Engineer: A tyrosine on a helix sits at the heart of this site on a Pseudoalteromonas STAS domain-containing protein.

The target is: MFAAHGEWRILIVDSIVFIQPFGAFNREGVLEFQYDVTNQVMAVPAGTLHRVVTDLRFFELSTADSQSVVQEYFEGVKQRGYERIDYIGANALSRQLLEGLWSGTQMQVVFHDSLEAFLAHCPECQEQLPWLAGND

The starting nanobody is: QVQLQESGGGLVQAGGSLRLSCAASGSDISNWFMGWYRQAPGKQREFVAISYGSYINYAGSVKGRFTISRDNAKNTVYLQMNSLEPEDTAVYYCNVVRTNFRYWGQGTQVTVSA

In silico complex, binder last:
């Protein structure tokens, strides 16, 4: 059994879940993240949350043995009623994997090359994302 | 739908031990996250321990004294609490989580006297 590695921040504002992972994750870190995010989103009344914004600018990778737990978790996420998923600054590998995970769904999924590109696409998010802009 | 029943709480003197149980019914929770939380009077609920498969983690304040374990055949999770201190006095809740489900037990009181 290995200690969990990986850091993240989660913020829920109105109907949007903002997620910002940092660095590298092992399988145990992915499990801790999944537990934390699930506890937070399931505390909100059903039907309230419509969007997820995941800032991947500081995310590096997850270990190969994380893949099955990510896939299993993702199947559940598809059923949470989100209408739109935005990713910010995904590296090439992350983008390829995420495109695969959403393949065959009717989810609106958008990849933005930068925070500035995301904010141009969602200017109404500017006021609601002060911690994302500040990062600390 | 899952129902959780905690048991095993009570009054114990400092330095003593208790074993809490959380029996689940309604679904097999072998592949679920299972956790223990506690809430002392006037304080917010705080994390104690988590189990998922072979993965286990503890709050720093209980590490080395508390042990979480599972009996999947009985659909039950345990919290063995050793070397109890008055600061461990709280209502202890079990929590089970899967991607789209979260359930809490009703809680069991643990009181540690000086």
């Amino acid at each position: 059994m290995f200690a969990a590695h990986g850091e993240w921040r989660i913020l829920i504002v109105d109907s949007i879940v903002f997620i910002q992972p940092f660095g590298a994750f092992n399988r145990e870190g992915v499990l801790e993240f999944q537990y934390d995010v699930t506890n937070q989103v399931m505390a909100v009344p059903a039907g309230t949350l419509h969007r997820v914004v995941t800032d991947l600018r500081f995310f590096e990778l997850s270990t190969a043995d994380s893949q099955s737990v990510v896939q299993e978790y993702f199947e559940g996420v598809k059923q949470r009623g989100y209408e739109r998923i935005d990713y910010i600054g995904a590296n090439a590998l992350s983008r390829q994997l995420l495109e695969g995970l959403w393949s065959g769904t009717q989810m609106q999924v958008v990849f933005h090359d930068s925070l500035e590109a995301f904010l141009a696409h969602c200017p109404e998010c500017q006021e609601q994302l002060p911690w994302l802009a500040g990062n600390d | 739908q899952v129902q959780l029943q905690e048991s095993g709480g009570g009054l114990v003197q400092a330095g003593g031990s208790l074993r809490l149980s959380c029996a689940a019914s309604g679904s097999d929770i072998s592949n679920w996250f299972m956790g223990w939380y506690r809430q002392a009077p006037g304080k917010q609920r705080e994390f104690v321990a988590i189990s998922y498969g072979s993965y286990i983690n503890y709050a720093g304040s209980v590490k080395g004294r508390f042990t979480i374990s599972r009996d999947n055949a009985k659909n039950t999770v345990y919290l063995q609490m050793n070397s109890l201190e008055p600061e461990d006095t709280a209502v202890y809740y079990c929590n089970v989580v899967r991607t789209n489900f979260r359930y809490w037990g009703q809680g069991t009181q643990v009181t540690v006297s000086a």

How do they meet?

Analyst: Every structure and binding effect here is predicted by computation, with nothing measured in a laboratory. That tyrosine, target Y35, lies among binder F33, Y37, I50, N95 and V97. CDR2 covers target E28, L31 and E32, while CDR3 reaches another helix carrying target E72, G76 and R80. Numbering is sequential along each chain, and residues are the binder's unless marked as the target's.

Engineer: Take N100G+R102A in CDR3. N100 hydrogen-bonds to target R80 and the G76 backbone. R102 bonds to the target N39 backbone and lies against target M42 and A43.

Analyst: The modelled interface improves, making this candidate the baseline. G100 makes little contact, A102 keeps target M42, and framework F47 and W104 now meet target Y35 and N39, respectively. Smaller side chains may let the framework settle closer, though neither swap can be credited alone.

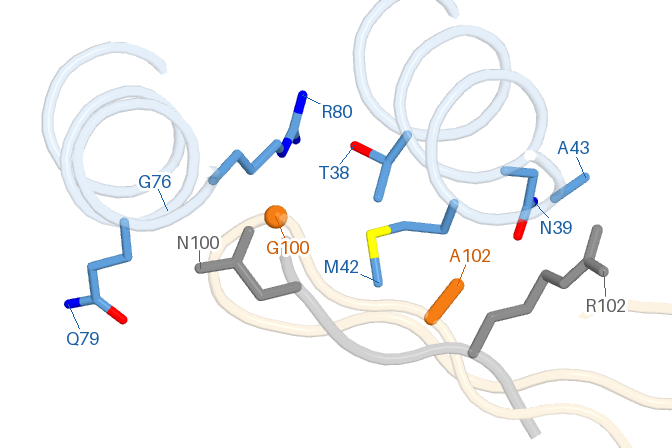
N100G+R102A near target N39, M42, G76 and R80, with old side chains gray, new ones orange and target residues blue. Each close-up shows one of several predicted models, with close polar atoms joined by dashes; a bond that most other predictions lack is treated as absent in the text.

Engineer: What about M34A in CDR1? M34 only grazes target Y35.

Analyst: It outperforms in silico and becomes the baseline. Alanine is equally peripheral, but F33 gains contact with target Q34, Y55 with target L31, and A102 with target N39. The benefit seems indirect.

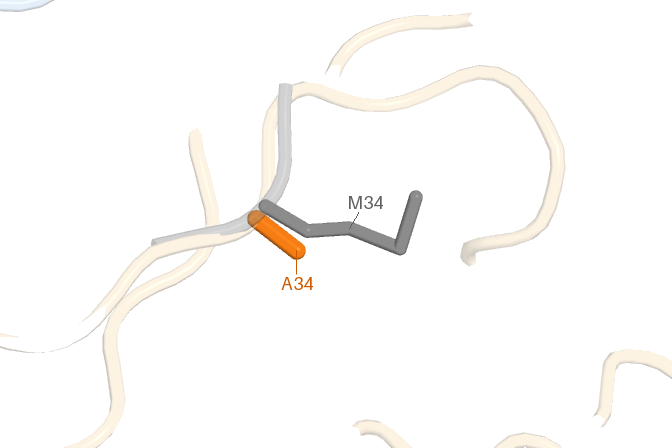
M34A, with no target residue close enough to draw.

Engineer: And I50D+V97W? I50 in CDR2 rests on target Y35, and V97 in CDR3 on target Y35 and T38.

Analyst: That is a large predicted loss, with no reliable placement of the binder. Burying a charge beside the target ring could be responsible, as could crowding it with tryptophan.

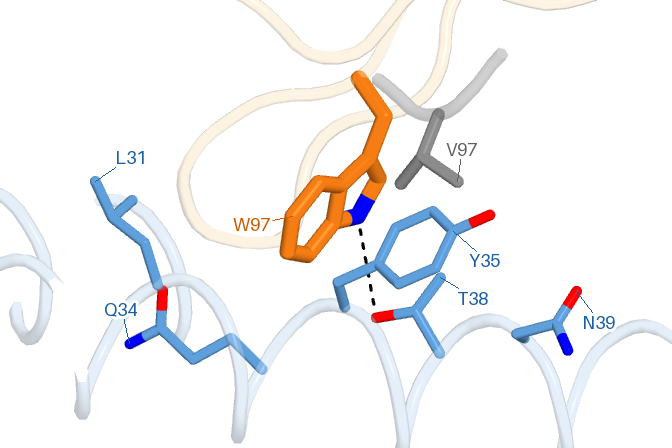
V97W among target L31, Q34, Y35, T38 and N39.

Engineer: How does I50M fare, replacing that same contact with target Y35?

Analyst: It is predicted to bind better and joins the baseline. M50 keeps target Y35 and also reaches target E32, while T99 gains a backbone hydrogen bond with target G76. A longer, flexible hydrophobic chain probably fills this space more fully.

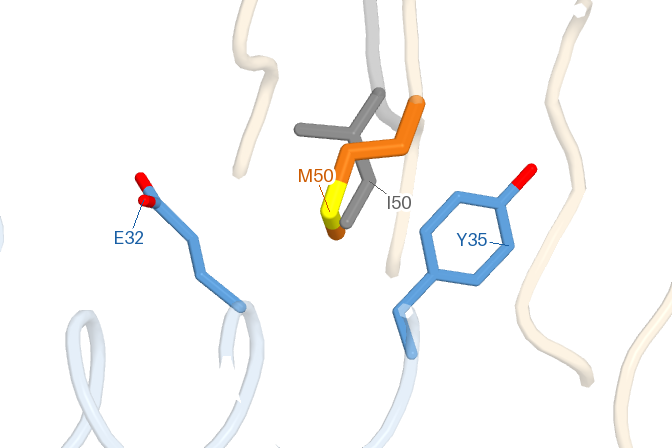
I50M beside target E32 and Y35.

Engineer: F101 in CDR3 lies across target M42, G76, Q79 and R80. What does F101R do?

Analyst: The prediction is essentially unchanged, so the baseline stays. Arginine only brushes target T38 and M42, but T99 gains a hydrogen bond to target E72, which may compensate.

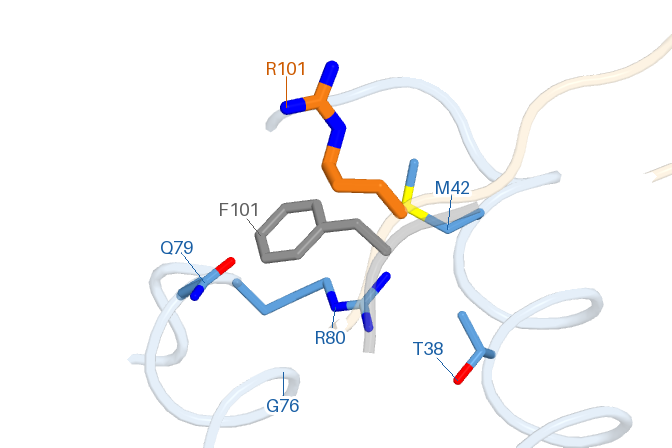
F101R with target T38, M42, G76, Q79 and R80.

Engineer: Consider Y55T+I56L in CDR2. Y55 covers target M1, E28, L31 and E32, hydrogen-bonding to the last. I56 hardly reaches target M1.

Analyst: The modelled interface deteriorates sharply. T55 bonds to target R27 and retains target E28 and L31, and L56 meets target M1. Position 55 loses target E32, however, and the new contacts probably cannot replace the ring and its bond. The swaps' effects are not separated.

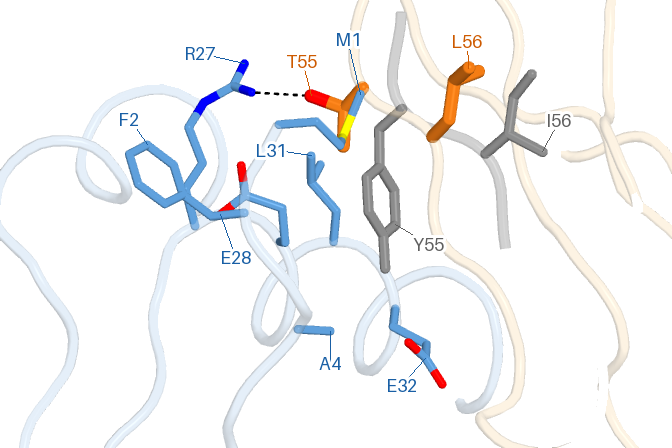
Y55T+I56L near target M1, R27, E28, L31 and E32.

Engineer: What about F101L, at the ring touching target M42, G76, Q79 and R80?

Analyst: It performs about the same in silico and is not kept. Leucine contacts only target M42, suggesting that the ring's wider coverage adds little.

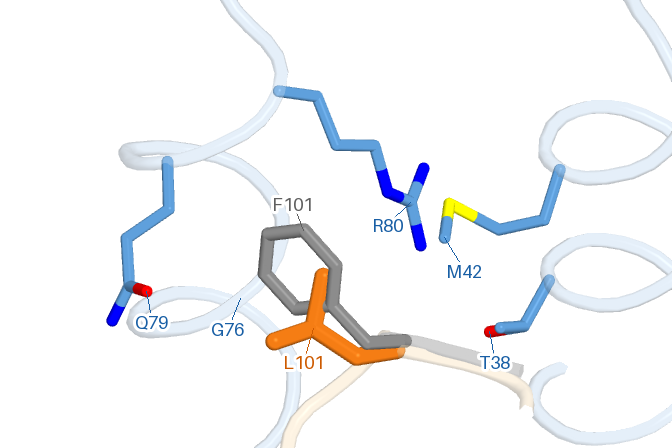
F101L with target T38, M42, G76, Q79 and R80.

Engineer: And V97F+T99S? V97 touches target Y35 and T38. T99 touches target E72 and shares a backbone hydrogen bond with target G76.

Analyst: This candidate is predicted to bind far worse. F97 adds contact with target N39, but Y37 loses its bond to that residue, G100 loses its bond to target R80, and S99 scarcely engages. The bulkier ring may wedge the surfaces apart, though serine could contribute.

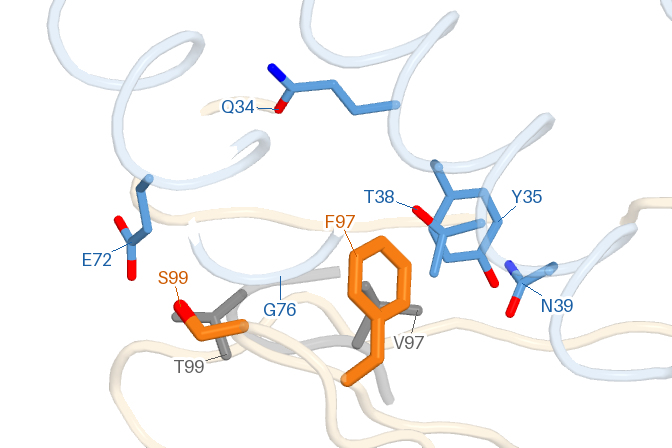
V97F+T99S near target Y35, T38, N39, E72 and G76.

Engineer: A34 makes only glancing contact with target Y35. What happens with A34W?

Analyst: There is no clear predicted gain or loss, so alanine stays. Tryptophan also just skims target Y35. Small size therefore cannot explain alanine's advantage over methionine, and the contacts leave it unresolved.

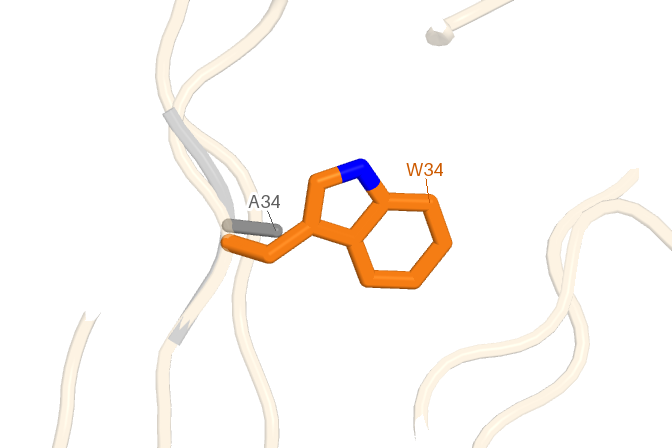
A34W, with no target residue within drawing distance.

Engineer: How about Y55R, replacing the ring against target M1, E28, L31 and E32?

Analyst: It underperforms severely in silico, and no dependable binding arrangement emerges. Nearby glutamates might seem to suit arginine, but charge apparently cannot substitute for the tyrosine's fit.

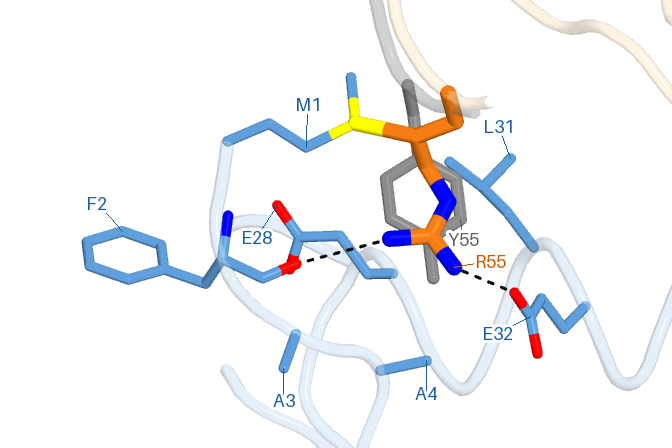
Y55R near target M1, E28, L31 and E32.

Engineer: Binder G35 in CDR1 hydrogen-bonds through its backbone to target Y35. What of G35L?

Analyst: The predicted loss is large, and the complex cannot be modelled with confidence. Glycine probably leaves room for the target ring to reach the backbone, room that leucine would occupy.

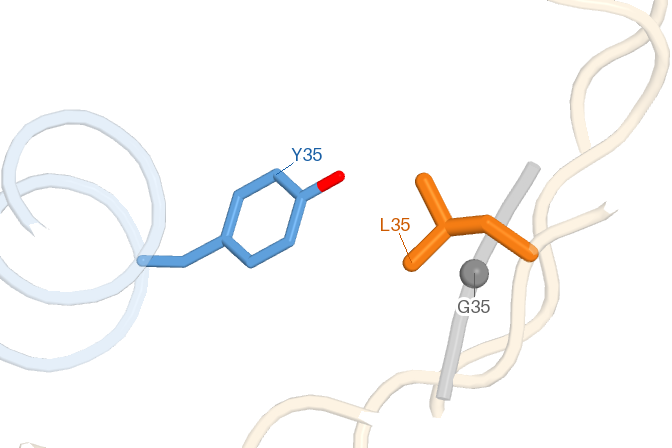
Binder G35L beside target Y35.

Engineer: And T99N, where threonine meets target E72 and the target G76 backbone?

Analyst: It is predicted to bind about as well, and the baseline holds. Asparagine only grazes target G76, so threonine's contacts appear dispensable.

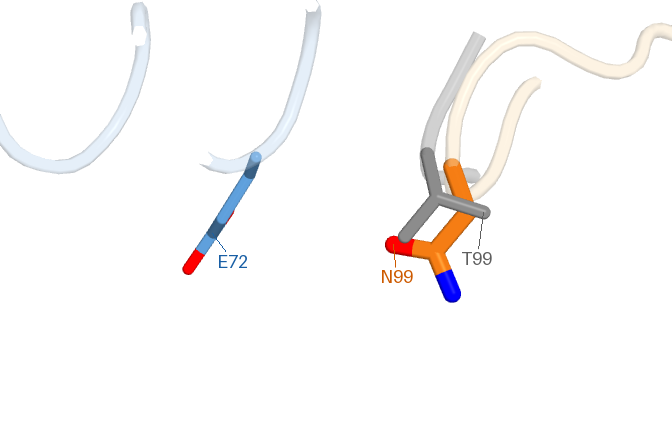
T99N beside target E72.

Engineer: Take A34I+N95I. A34 is at the fringe of target Y35, while N95 in CDR3 rests against it and hydrogen-bonds to target Y35 and N39.

Analyst: The modelled interface deteriorates greatly, leaving the binder's position uncertain. Isoleucine's side chain cannot make those bonds. Since position 34 tolerates tryptophan, N95I is the likelier cause, although it is not isolated.

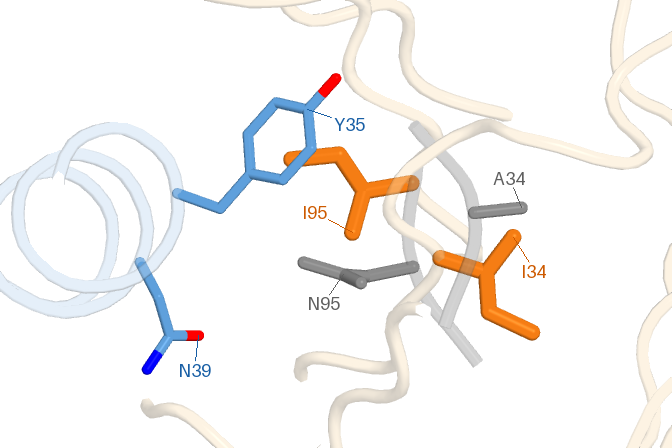
A34I+N95I with target Y35 and N39.

Engineer: N57 in CDR2 touches and hydrogen-bonds to target E32. What does N57R give?

Analyst: It comes out roughly level in silico and is not carried forward. Arginine forms a salt bridge with target E32, perhaps just trading one polar interaction for another of similar worth.

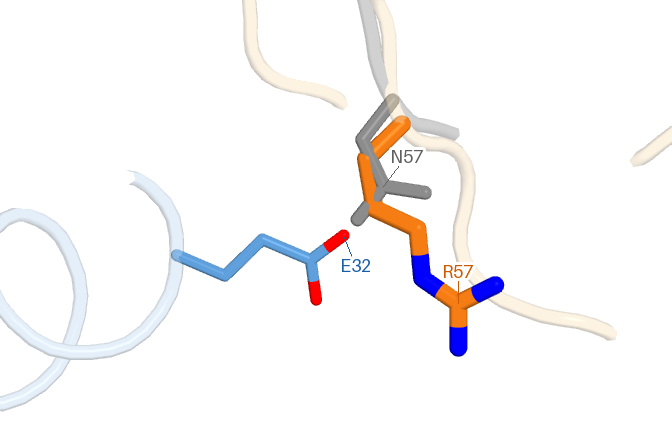
N57R beside target E32.

Engineer: What about G100R? The glycine backbone hydrogen-bonds to target R80.

Analyst: The candidate is predicted to bind much worse. The binder sits differently, with R100 faintly contacting target A92. Bulk and positive charge near target R80 may disfavor the baseline arrangement.

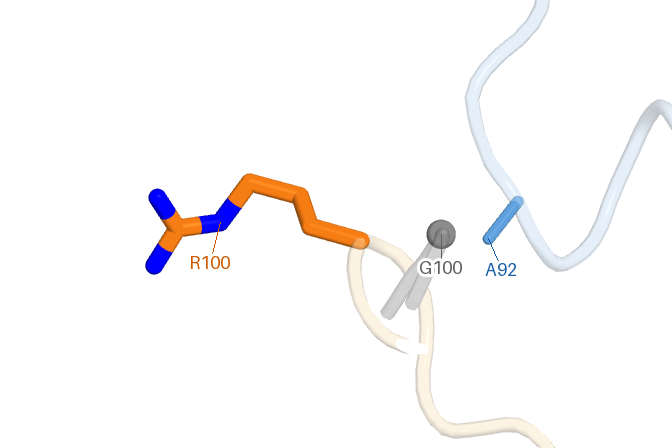
G100R near target A92, with the old binder laid onto the new pose.

Engineer: And Y55N, at the tyrosine spanning target M1, E28, L31 and E32?

Analyst: A large predicted loss follows. Asparagine retains only target L31. It can form hydrogen bonds, but seems too short to reach target E32 or cover this patch.

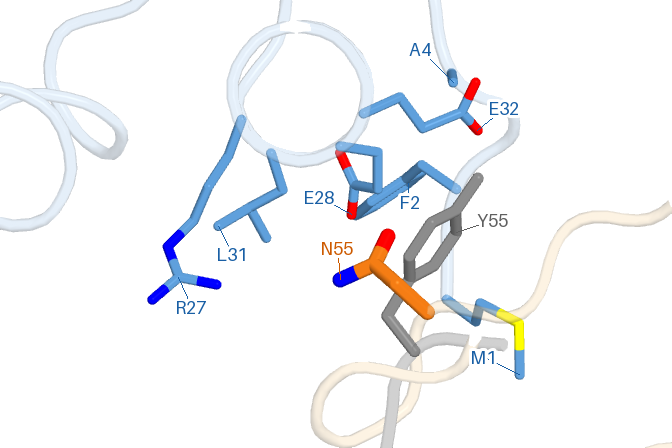
Y55N near target M1, R27, E28, L31 and E32.

Engineer: How does Y55F+T99D fare? Y55 covers that patch and bonds to target E32, while T99 contacts target E72 and G76.

Analyst: It underperforms heavily in silico. F55 preserves the ring contacts without the hydrogen bond, and D99 puts negative charge beside target E72. The missing hydroxyl, the repulsion or both could be responsible.

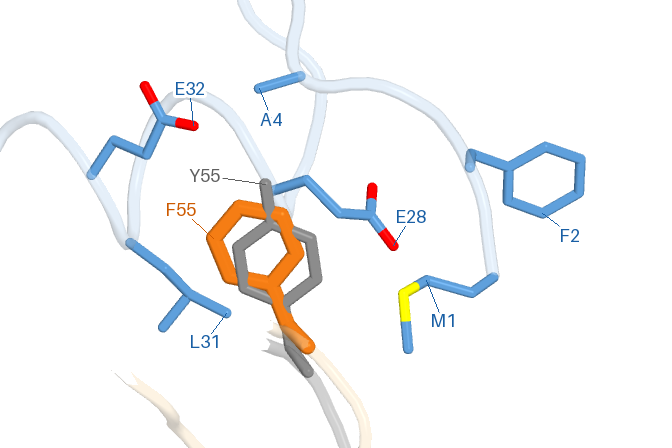
Y55F near target M1, E28, L31 and E32.

Engineer: What of N57Y, replacing the asparagine bonded to target E32?

Analyst: The modelled interface deteriorates. Tyrosine touches target E32 but makes no hydrogen bond to it. Asparagine and arginine both engage that carboxylate, suggesting that the polar interaction matters.

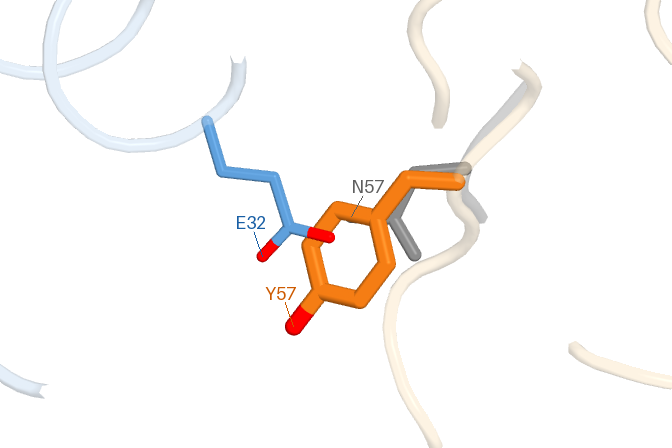
N57Y beside target E32.

Engineer: Which candidate ranks highest overall?

Analyst: The baseline carrying M34A+I50M+N100G+R102A, which has a confidently modelled interface and is predicted to bind far better than the start.

Its sequence is: QVQLQESGGGLVQAGGSLRLSCAASGSDISNWFAGWYRQAPGKQREFVAMSYGSYINYAGSVKGRFTISRDNAKNTVYLQMNSLEPEDTAVYYCNVVRTGFAYWGQGTQVTVSA

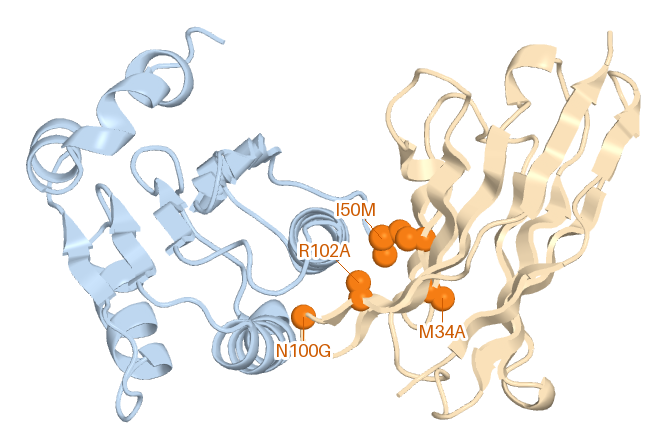
The whole final complex, with the target pale blue, the binder pale orange and side chains that differ from the start as orange spheres.

Engineer: What does this target want from a binder?

Analyst: The predictions favor a snug pocket around target Y35, lined by F33, Y37 and F47. They favor glycine at binder position 35 and flexible, hydrophobic methionine at 50. Paired swaps also point, less directly, to hydrogen-bonding asparagine at 95 and compact valine at 97.

Around target E32, they favor tyrosine at 55 and a hydrogen-bond or salt-bridge partner at 57. Small residues at 100 and 102 are favored together. Alanine or tryptophan suits 34, and 99 and 101 allow some variety.

They argue against crowding the pocket, replacing Y55 or putting arginine at 100. More tentatively, they disfavor an acidic side chain at 50 beside target Y35, or at 99 beside target E72.